The target was an Imm10 family immunity protein from an unclassified Streptomyces.

Target sequence: MSESRQWEVRTVTSSPNVPDDCFVVGISEDTEGSERYFIFQSRLSAPSAQARRLEMDSYCTVTESGDVNYGGLENVVITPASITLYFNEEAVEELSLSGRRVTLGLAPEVDVPLLVSGLRKVLFYGNAEKHPRFHDPFEEG

Starting minibinder sequence: LFNFDRPTIPRTIDKLDGDQALSDADDRAVAKAVREALAEFYRTGRPVTAYVTLSDGGTVRIVVDRDDDDRPVLELEVEPPN

Here is the predicted structure of the unmutated complex.
């Protein structure tokens, strides 16, 4: 029996890299990026025509194994203590995931507002057909 | 380093414009090869060159490298069949 990845996020980064025209959000089990992580990346500028043709006109997801997927999240649910990522079948295959749902704990030191704001920026880049549904603890009912 | 100073989304140098008609299967093959080249690039930190043979016998050369400013660049060039 396989389960989605179940580890605890202890490090969150969220920052633009203006010289490289990208925005990066990382969630990681450790501070060095030597264990498990998800990195979500987008451009800062609008997608080019070539990016659309290559289907690189959305955010991408990168894992510690080097796997890459573009636009594979269907839903993201954040609580003060957890983040749940719902991936489509293509993303499960491309990212070598054990299942479509990945639930991670959020360590107490994690800056949840930073995580929410970062993910809302990176995941809603470009191709609207790839934007996930997004629920966070600051959402007004 | 988890500080994300090595982004995986390179700038694209437009050598494959919208006037070049590829089949849906060829477009998918090119996109897949690009994803594989990107994965290899940031895993190793080294430039990657890959080739895709198109259904008409042409070739797409895929290069992922860094420019003089250490920025990732994705270059694609289509060579028609003989």
């Amino acid at each position: 029996m396989s389960e989605s990845r179940q580890w605890e996020v202890r490090t969150v980064t969220s920052s633009p890299n203006v010289p490289d025209d990208c925005f990066v959000v990382g969630i990681s089990e450790d501070t060095e990026g030597s264990e498990r992580y998800f990195i979500f990346q987008s451009r800062l500028s609008a997608p080019s025509a070539q990016a659309r043709r290559l289907e690189m006109d959305s955010y991408c997801t990168v894992t510690e194994s080097g796997d890459v997927n573009y636009g594979g999240l269907e839903n993201v649910v954040i609580t003060p203590a957890s983040i749940t990522l719902y991936f489509n079948e293509e993303a499960v295959e491309e990212l070598s995931l054990s299942g479509r749902r990945v639930t991670l704990g959020l360590a107490p030191e994690v800056d949840v507002p930073l995580l929410v704001s970062g993910l809302r920026k990176v995941l809603f880049y470009g191709n609207a057909e790839k934007h996930p549904r997004f629920h966070d603890p600051f959402e007004e009912g | 380093l988890f500080n994300f100073d090595r982004p995986t989304i390179p700038r694209t140098i437009d050598k494959l414009d919208g006037d070049q008609a590829l089949s849906d299967a060829d477009d998918r093959a090119v996109a897949k090869a690009v994803r594989e080249a990107l994965a290899e690039f940031y895993r190793t930190g080294r430039p990657v060159t890959a080739y895709v043979t198109l259904s008409d016998g042409g070739t797409v050369r895929i290069v992922v490298d860094r420019d003089d400013d250490d920025r990732p660049v994705l270059e694609l060039e289509v060579e028609p069949p003989n």

All structures and effects on binding described here were computed, not measured.

The first trial put serine in place of the binder's Phe4 and arginine in place of Ala31. Phe4, in the N-terminal loop, lay against target Thr13, Val24, Gly26 and Ile39, while Ala31, in the first helix, touched target Leu54. Predicted affinity increased, and this variant became the template, the best design so far and the basis for further substitutions. Ser4 made no lasting contact, but Arg31 kept Leu54 and added a salt bridge to target Glu55, which may have outweighed the lost aromatic packing.

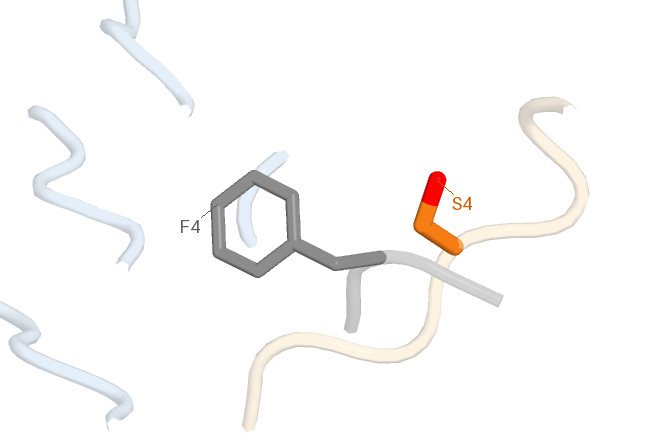
Serine in place of Phe4, with the old side chain gray and the new one orange; target residues, blue in close-ups, are too distant to appear. Each close-up shows one of several predicted models, with close polar atoms joined by dashes; the text follows the consensus of the predictions, so the two can differ.

The second trial placed glycine at binder Asp17, proline at Leu22 and leucine at Arg71. The first two, both loop residues, grazed target Arg53, and Arg71, in the fourth strand, hydrogen-bonded to the backbone of target Pro19. The modelled interface deteriorated. Leu71 rested against target Asp20, but both loop positions lost contact, and binder Thr8 let go of target Asp20 and Cys22. No single substitution could be blamed.

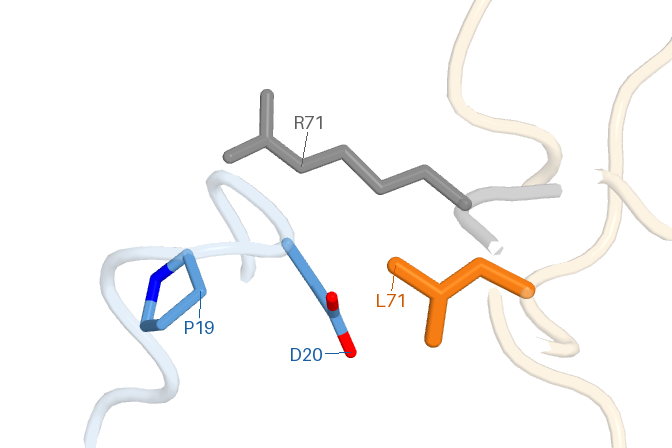
Leucine in place of Arg71, with target Pro19 and Asp20.

Next came leucine in place of Arg35, a binder helix residue that hydrogen-bonded to the backbone of target Leu54 and Glu55 and leaned on Tyr70. The predicted effect was negative. Leucine still reached Tyr70, but its side chain cannot donate hydrogen bonds, and binder Arg31 also lost its bridge to Glu55. Hydrophobic contact alone was apparently insufficient here.

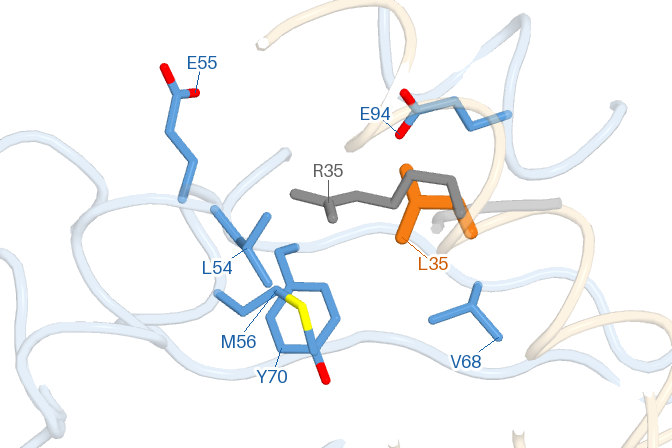
Leucine in place of Arg35, near target Leu54, Glu55 and Tyr70.

The fourth trial combined glutamate in place of Arg6, valine in place of Thr8 and phenylalanine in place of Asp14. In the binder's loop, Arg6 hydrogen-bonded to target Tyr37 and Glu64, and Thr8 to target Asp20. Asp14, in the first strand, touched target Gln50 and paired with Arg53. Predicted affinity was lower than the template's. Of the new residues, only Val8 even brushed the target, at Gln41, so the lost polar interactions were the likely cause.

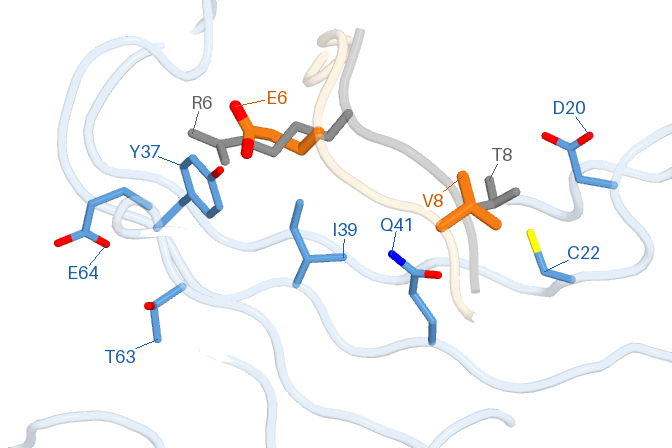
Valine in place of Thr8 and glutamate in place of Arg6, with target Asp20, Cys22, Tyr37, Gln41 and Glu64.

The fifth trial tested tryptophan in place of Phe2 and alanine in place of Leu38. Binder Phe2 covered target Thr13, Ser28, Gly33, Tyr37 and Ile39, and Leu38, in the helix, met target Met56. Predicted affinity was essentially unchanged, and the template was kept. Trp2 spread farther, to target Thr11, Gly26 and Ile27, whereas Ala38 lost contact. A gain and a loss may have cancelled.

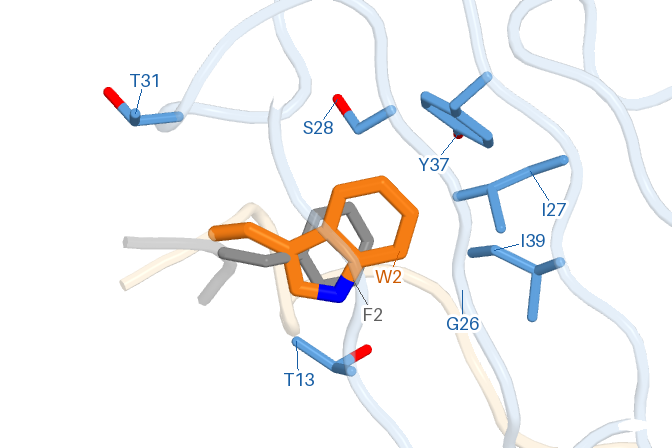
Tryptophan in place of Phe2, with target Thr13, Gly26, Ser28, Tyr37 and Ile39.

Isoleucine was then tried in place of binder Thr8, which hydrogen-bonded to target Asp20 and touched Cys22. This variant was inferior by the score. Ile8 contacted target Gln41 and Val62 instead, with a backbone hydrogen bond to Gln41. Like valine, isoleucine has threonine's branching without its hydroxyl, which suggested that the bond to Asp20 mattered.

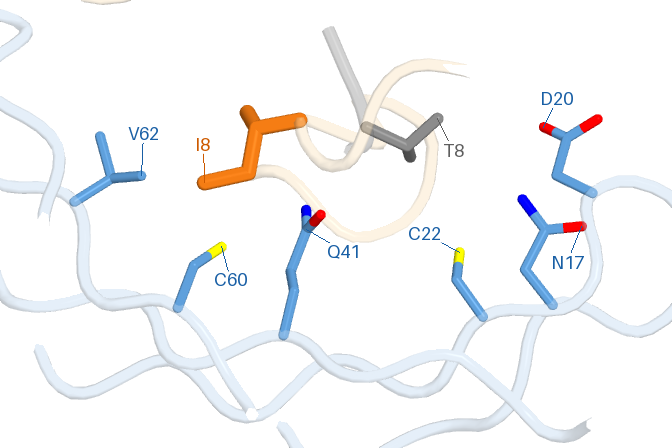
Isoleucine in place of Thr8, with target Asp20, Cys22, Gln41 and Val62.

The seventh trial put glutamate in place of Asp14, the partner of target Gln50 and Arg53, and alanine in place of Val30, a helix residue that skimmed target Leu54. The predicted effect was neutral, and neither substitution was retained. Glu14 only grazed target Ser48 and Ala49, and Ala30 made no steady contact. The salt bridge from position 14 therefore seemed dispensable.

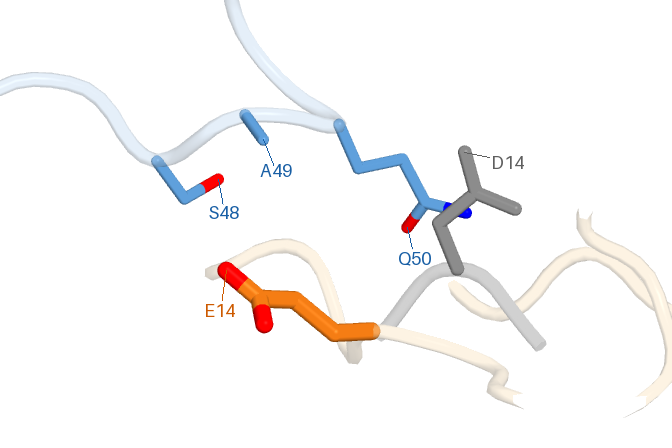
Glutamate in place of Asp14, with target Ser48, Ala49 and Gln50.

In the eighth trial, methionine took the place of binder Val34, histidine of Arg43 and valine of Arg71. From the helix, Val34 lightly touched target Leu54 and Met56, and Arg43 target Ser65 and Gly66; Arg71 bonded to target Pro19. Predicted affinity decreased. Met34 settled against Leu54 and Met56, His43 hydrogen-bonded to the Ser65 backbone, and Val71 met target Asp20. These gains perhaps failed to repay the loss of the Pro19 bond and of binder Leu38's contact with Met56.

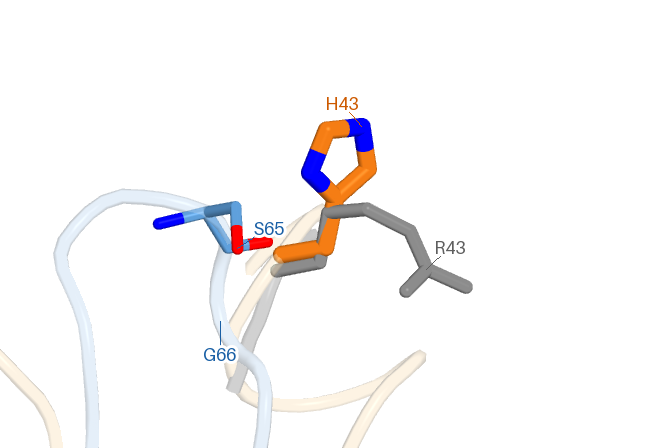
Histidine in place of Arg43, with target Ser65 and Gly66.

The ninth trial used proline in place of Ser4, a binder loop residue without a steady partner. The modelled interface improved, and Pro4 entered the template. It had no steady partner either, so contacts did not explain the gain. Proline restricts the backbone and may have favored the loop's bound shape.

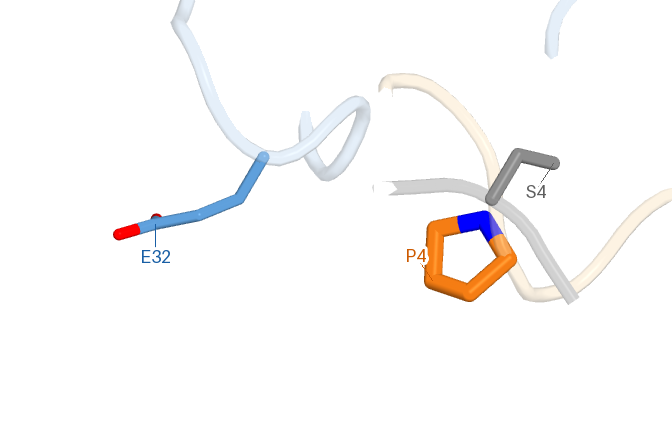
Proline in place of Ser4, with target Glu32.

The tenth trial put isoleucine in place of Asp19, a binder loop residue salt-bridged to target Arg53. Predicted affinity was lower. Ile19 scarcely reached Arg53, and binder Thr8 lost its hydrogen bond to target Asp20. In this setting, a charge pair seemed to have been given up for almost no packing.

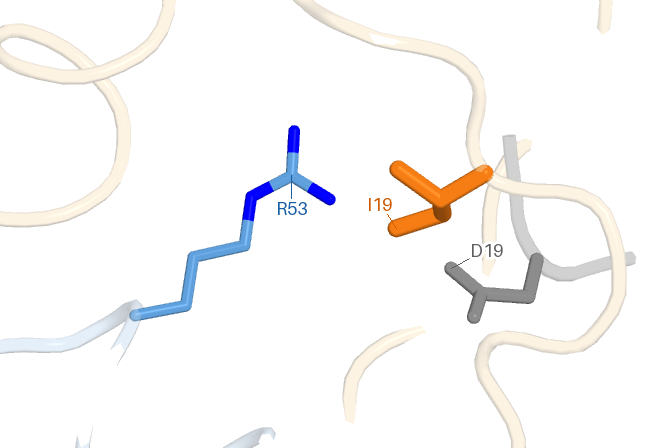
Isoleucine in place of Asp19, with target Arg53.

The next trial brought glutamate in place of Asp14, aspartate in place of Arg35 and phenylalanine in place of Tyr42. Asp14 touched target Gln50, Arg35 held target Leu54, Glu55 and Tyr70, and Tyr42, farther along the helix, lay on target Val62 and Gly66. The predicted effect was strongly negative. The complex could not be modelled reliably, leaving no new contacts to interpret. Asp35 was a plausible cause, since it would remove hydrogen-bond donors and put negative charge near Glu55, but it was not tested alone.

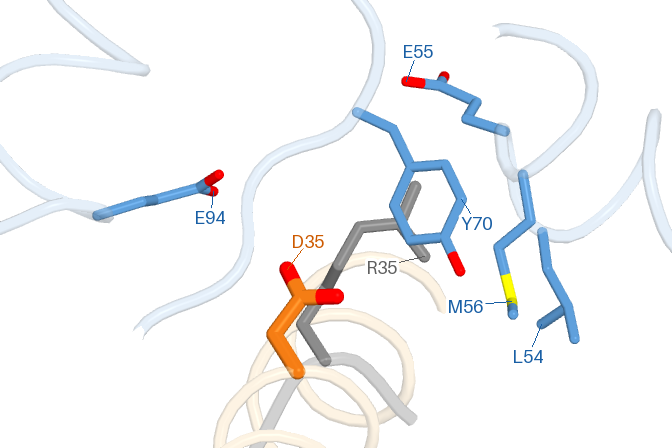
Aspartate in place of Arg35, with target Leu54, Glu55, Tyr70 and Glu94.

The twelfth trial paired isoleucine in place of Asp19 with glycine in place of Leu38, changing the binder's partners for target Arg53 and Met56, respectively. The modelled interface deteriorated sharply. Ile19 lay against Arg53 and bonded to it through the backbone, but Gly38 made no steady contact and binder Thr8 lost target Asp20. Glycine probably removed useful packing and may also have loosened the helix.

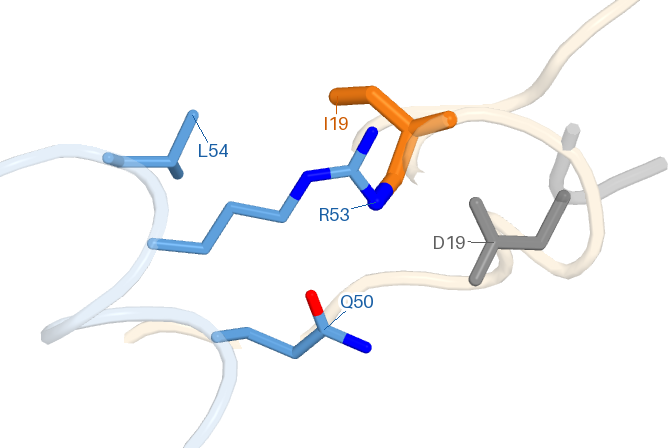
Isoleucine in place of Asp19, with target Gln50, Arg53 and Leu54.

Lysine in place of Arg11 and phenylalanine in place of Asp14 followed, both in the binder's first strand. Arg11 brushed target Arg43, and Asp14 touched target Gln50. Predicted affinity was far lower. Lys11 still brushed Arg43 and Phe14 reached both Gln50 and target Arg53, so local contacts did not explain the drop. The cause may have lain in the binder's loop, where Arg6 and Thr8 lost hydrogen bonds to target Glu64 and Asp20.

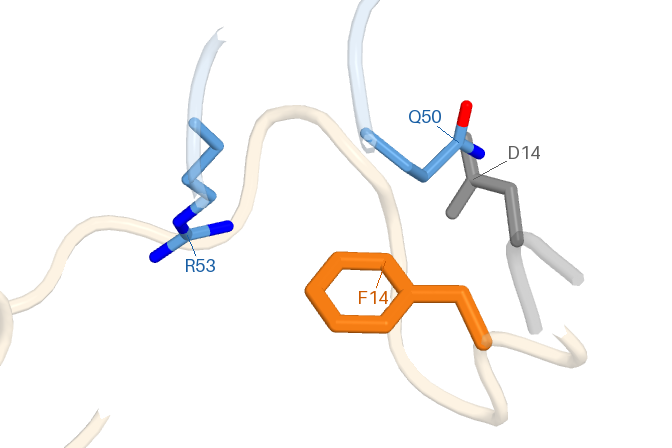
Phenylalanine in place of Asp14, with target Gln50 and Arg53.

The fourteenth trial put asparagine in place of Leu1, which sat at the binder's tip without steady contact. The variant was equivalent by the score and was not carried forward. Asn1 only skimmed target Thr31, as might be expected of a peripheral position.

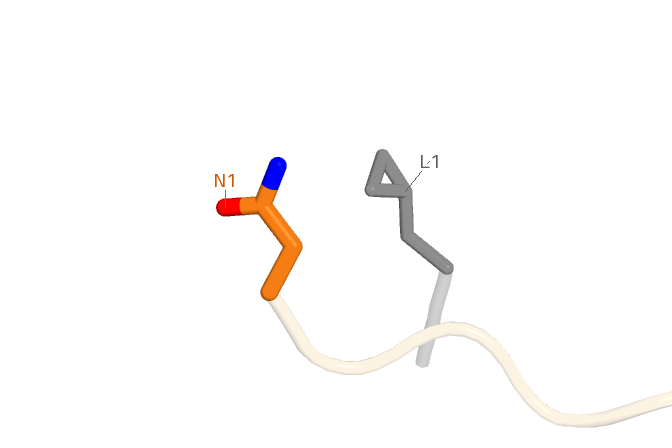
Asparagine in place of Leu1, with no target residue near enough to draw.

The fifteenth trial combined tyrosine in place of Pro7, isoleucine in place of Asp19 and methionine in place of Asp27. Binder Pro7 grazed target Gln41, while Asp19 and the helix residue Asp27 both formed salt bridges with target Arg53. Predicted affinity increased greatly, and all three substitutions joined the template. Tyr7 lay across target Tyr37, Ile39 and Val62, hydrogen-bonding to Tyr37 and, through its backbone, to Gln41. Ile19 and Met27 both pressed against target Arg53 and Leu54, with Ile19 also reaching Gln50.

Tyrosine may have filled an underused surface, while isoleucine and methionine may have formed a joint hydrophobic patch around Leu54 and the aliphatic stem of Arg53. That would explain why Ile19 fared poorly without Met27, although the individual contributions were not separated.

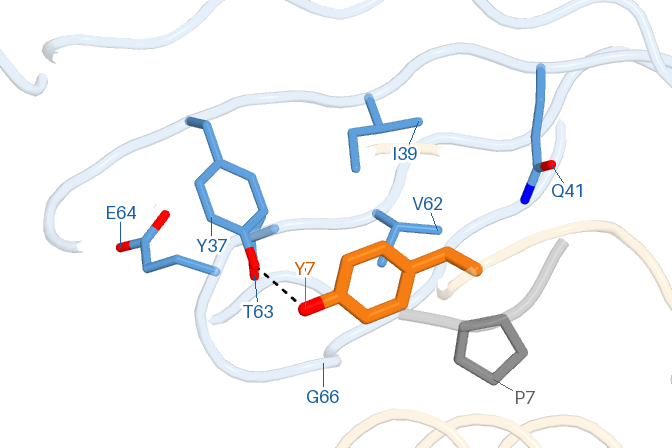
Tyrosine in place of Pro7, with target Tyr37, Ile39, Gln41 and Val62.

The sixteenth trial put leucine in place of Phe2 and aspartate in place of Tyr7. Both binder rings touched target Tyr37 and Ile39, and Phe2 also covered Thr13, Gly26, Ser28 and Gly33. The predicted effect was negative. Leu2 kept Tyr37 and Ile39 and reached target Val62 but left the rest of that patch, while Asp7 kept only the backbone bond to target Gln41. Reduced coverage of the target's strands was the likely reason.

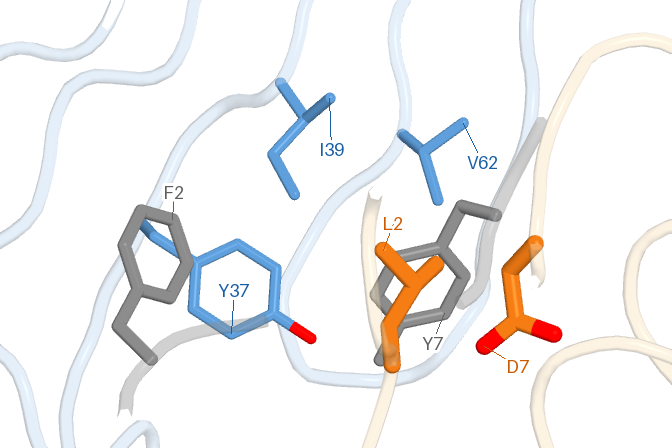
Leucine in place of Phe2 and aspartate in place of Tyr7, with target Tyr37, Ile39 and Val62.

The best design overall came from the fifteenth trial. It differed from the start by Pro4, Tyr7, Ile19, Met27 and Arg31, and had far higher predicted affinity and a confidently modelled interface.

Final sequence: LFNPDRYTIPRTIDKLDGIQALSDADMRAVRKAVREALAEFYRTGRPVTAYVTLSDGGTVRIVVDRDDDDRPVLELEVEPPN

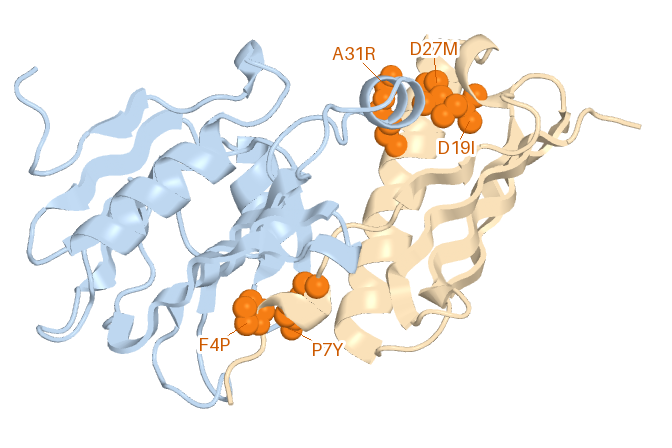
The final complex, with the target pale blue, the binder pale orange and side chains that differ from the start as orange spheres.

Along the target's strands, the predictions favored a binder loop with aromatic residues at positions 2 and 7 covering target Tyr37 and Ile39, proline at 4, and threonine at 8 bonding to target Asp20. Binder Ile9, never varied, added backbone bonds to target Gln41 and Arg43. Around target Arg53, Leu54 and Glu55, they favored hydrophobic side chains at binder positions 19 and 27 together, and arginines at 31 and 35 for a salt bridge and hydrogen bonds to the target backbone. Binder Leu38 and Tyr42 supplied bulk near target Val68. Support for Tyr7, Ile19, Met27 and Arg31 came only from combined substitutions.

The predictions disfavored isoleucine at 8, leucine at 35 and isoleucine at 19 on its own. They also disfavored combinations containing aspartate at 35, glycine at 38, phenylalanine at 14, an aliphatic residue at 71, or the loss of both rings at 2 and 7.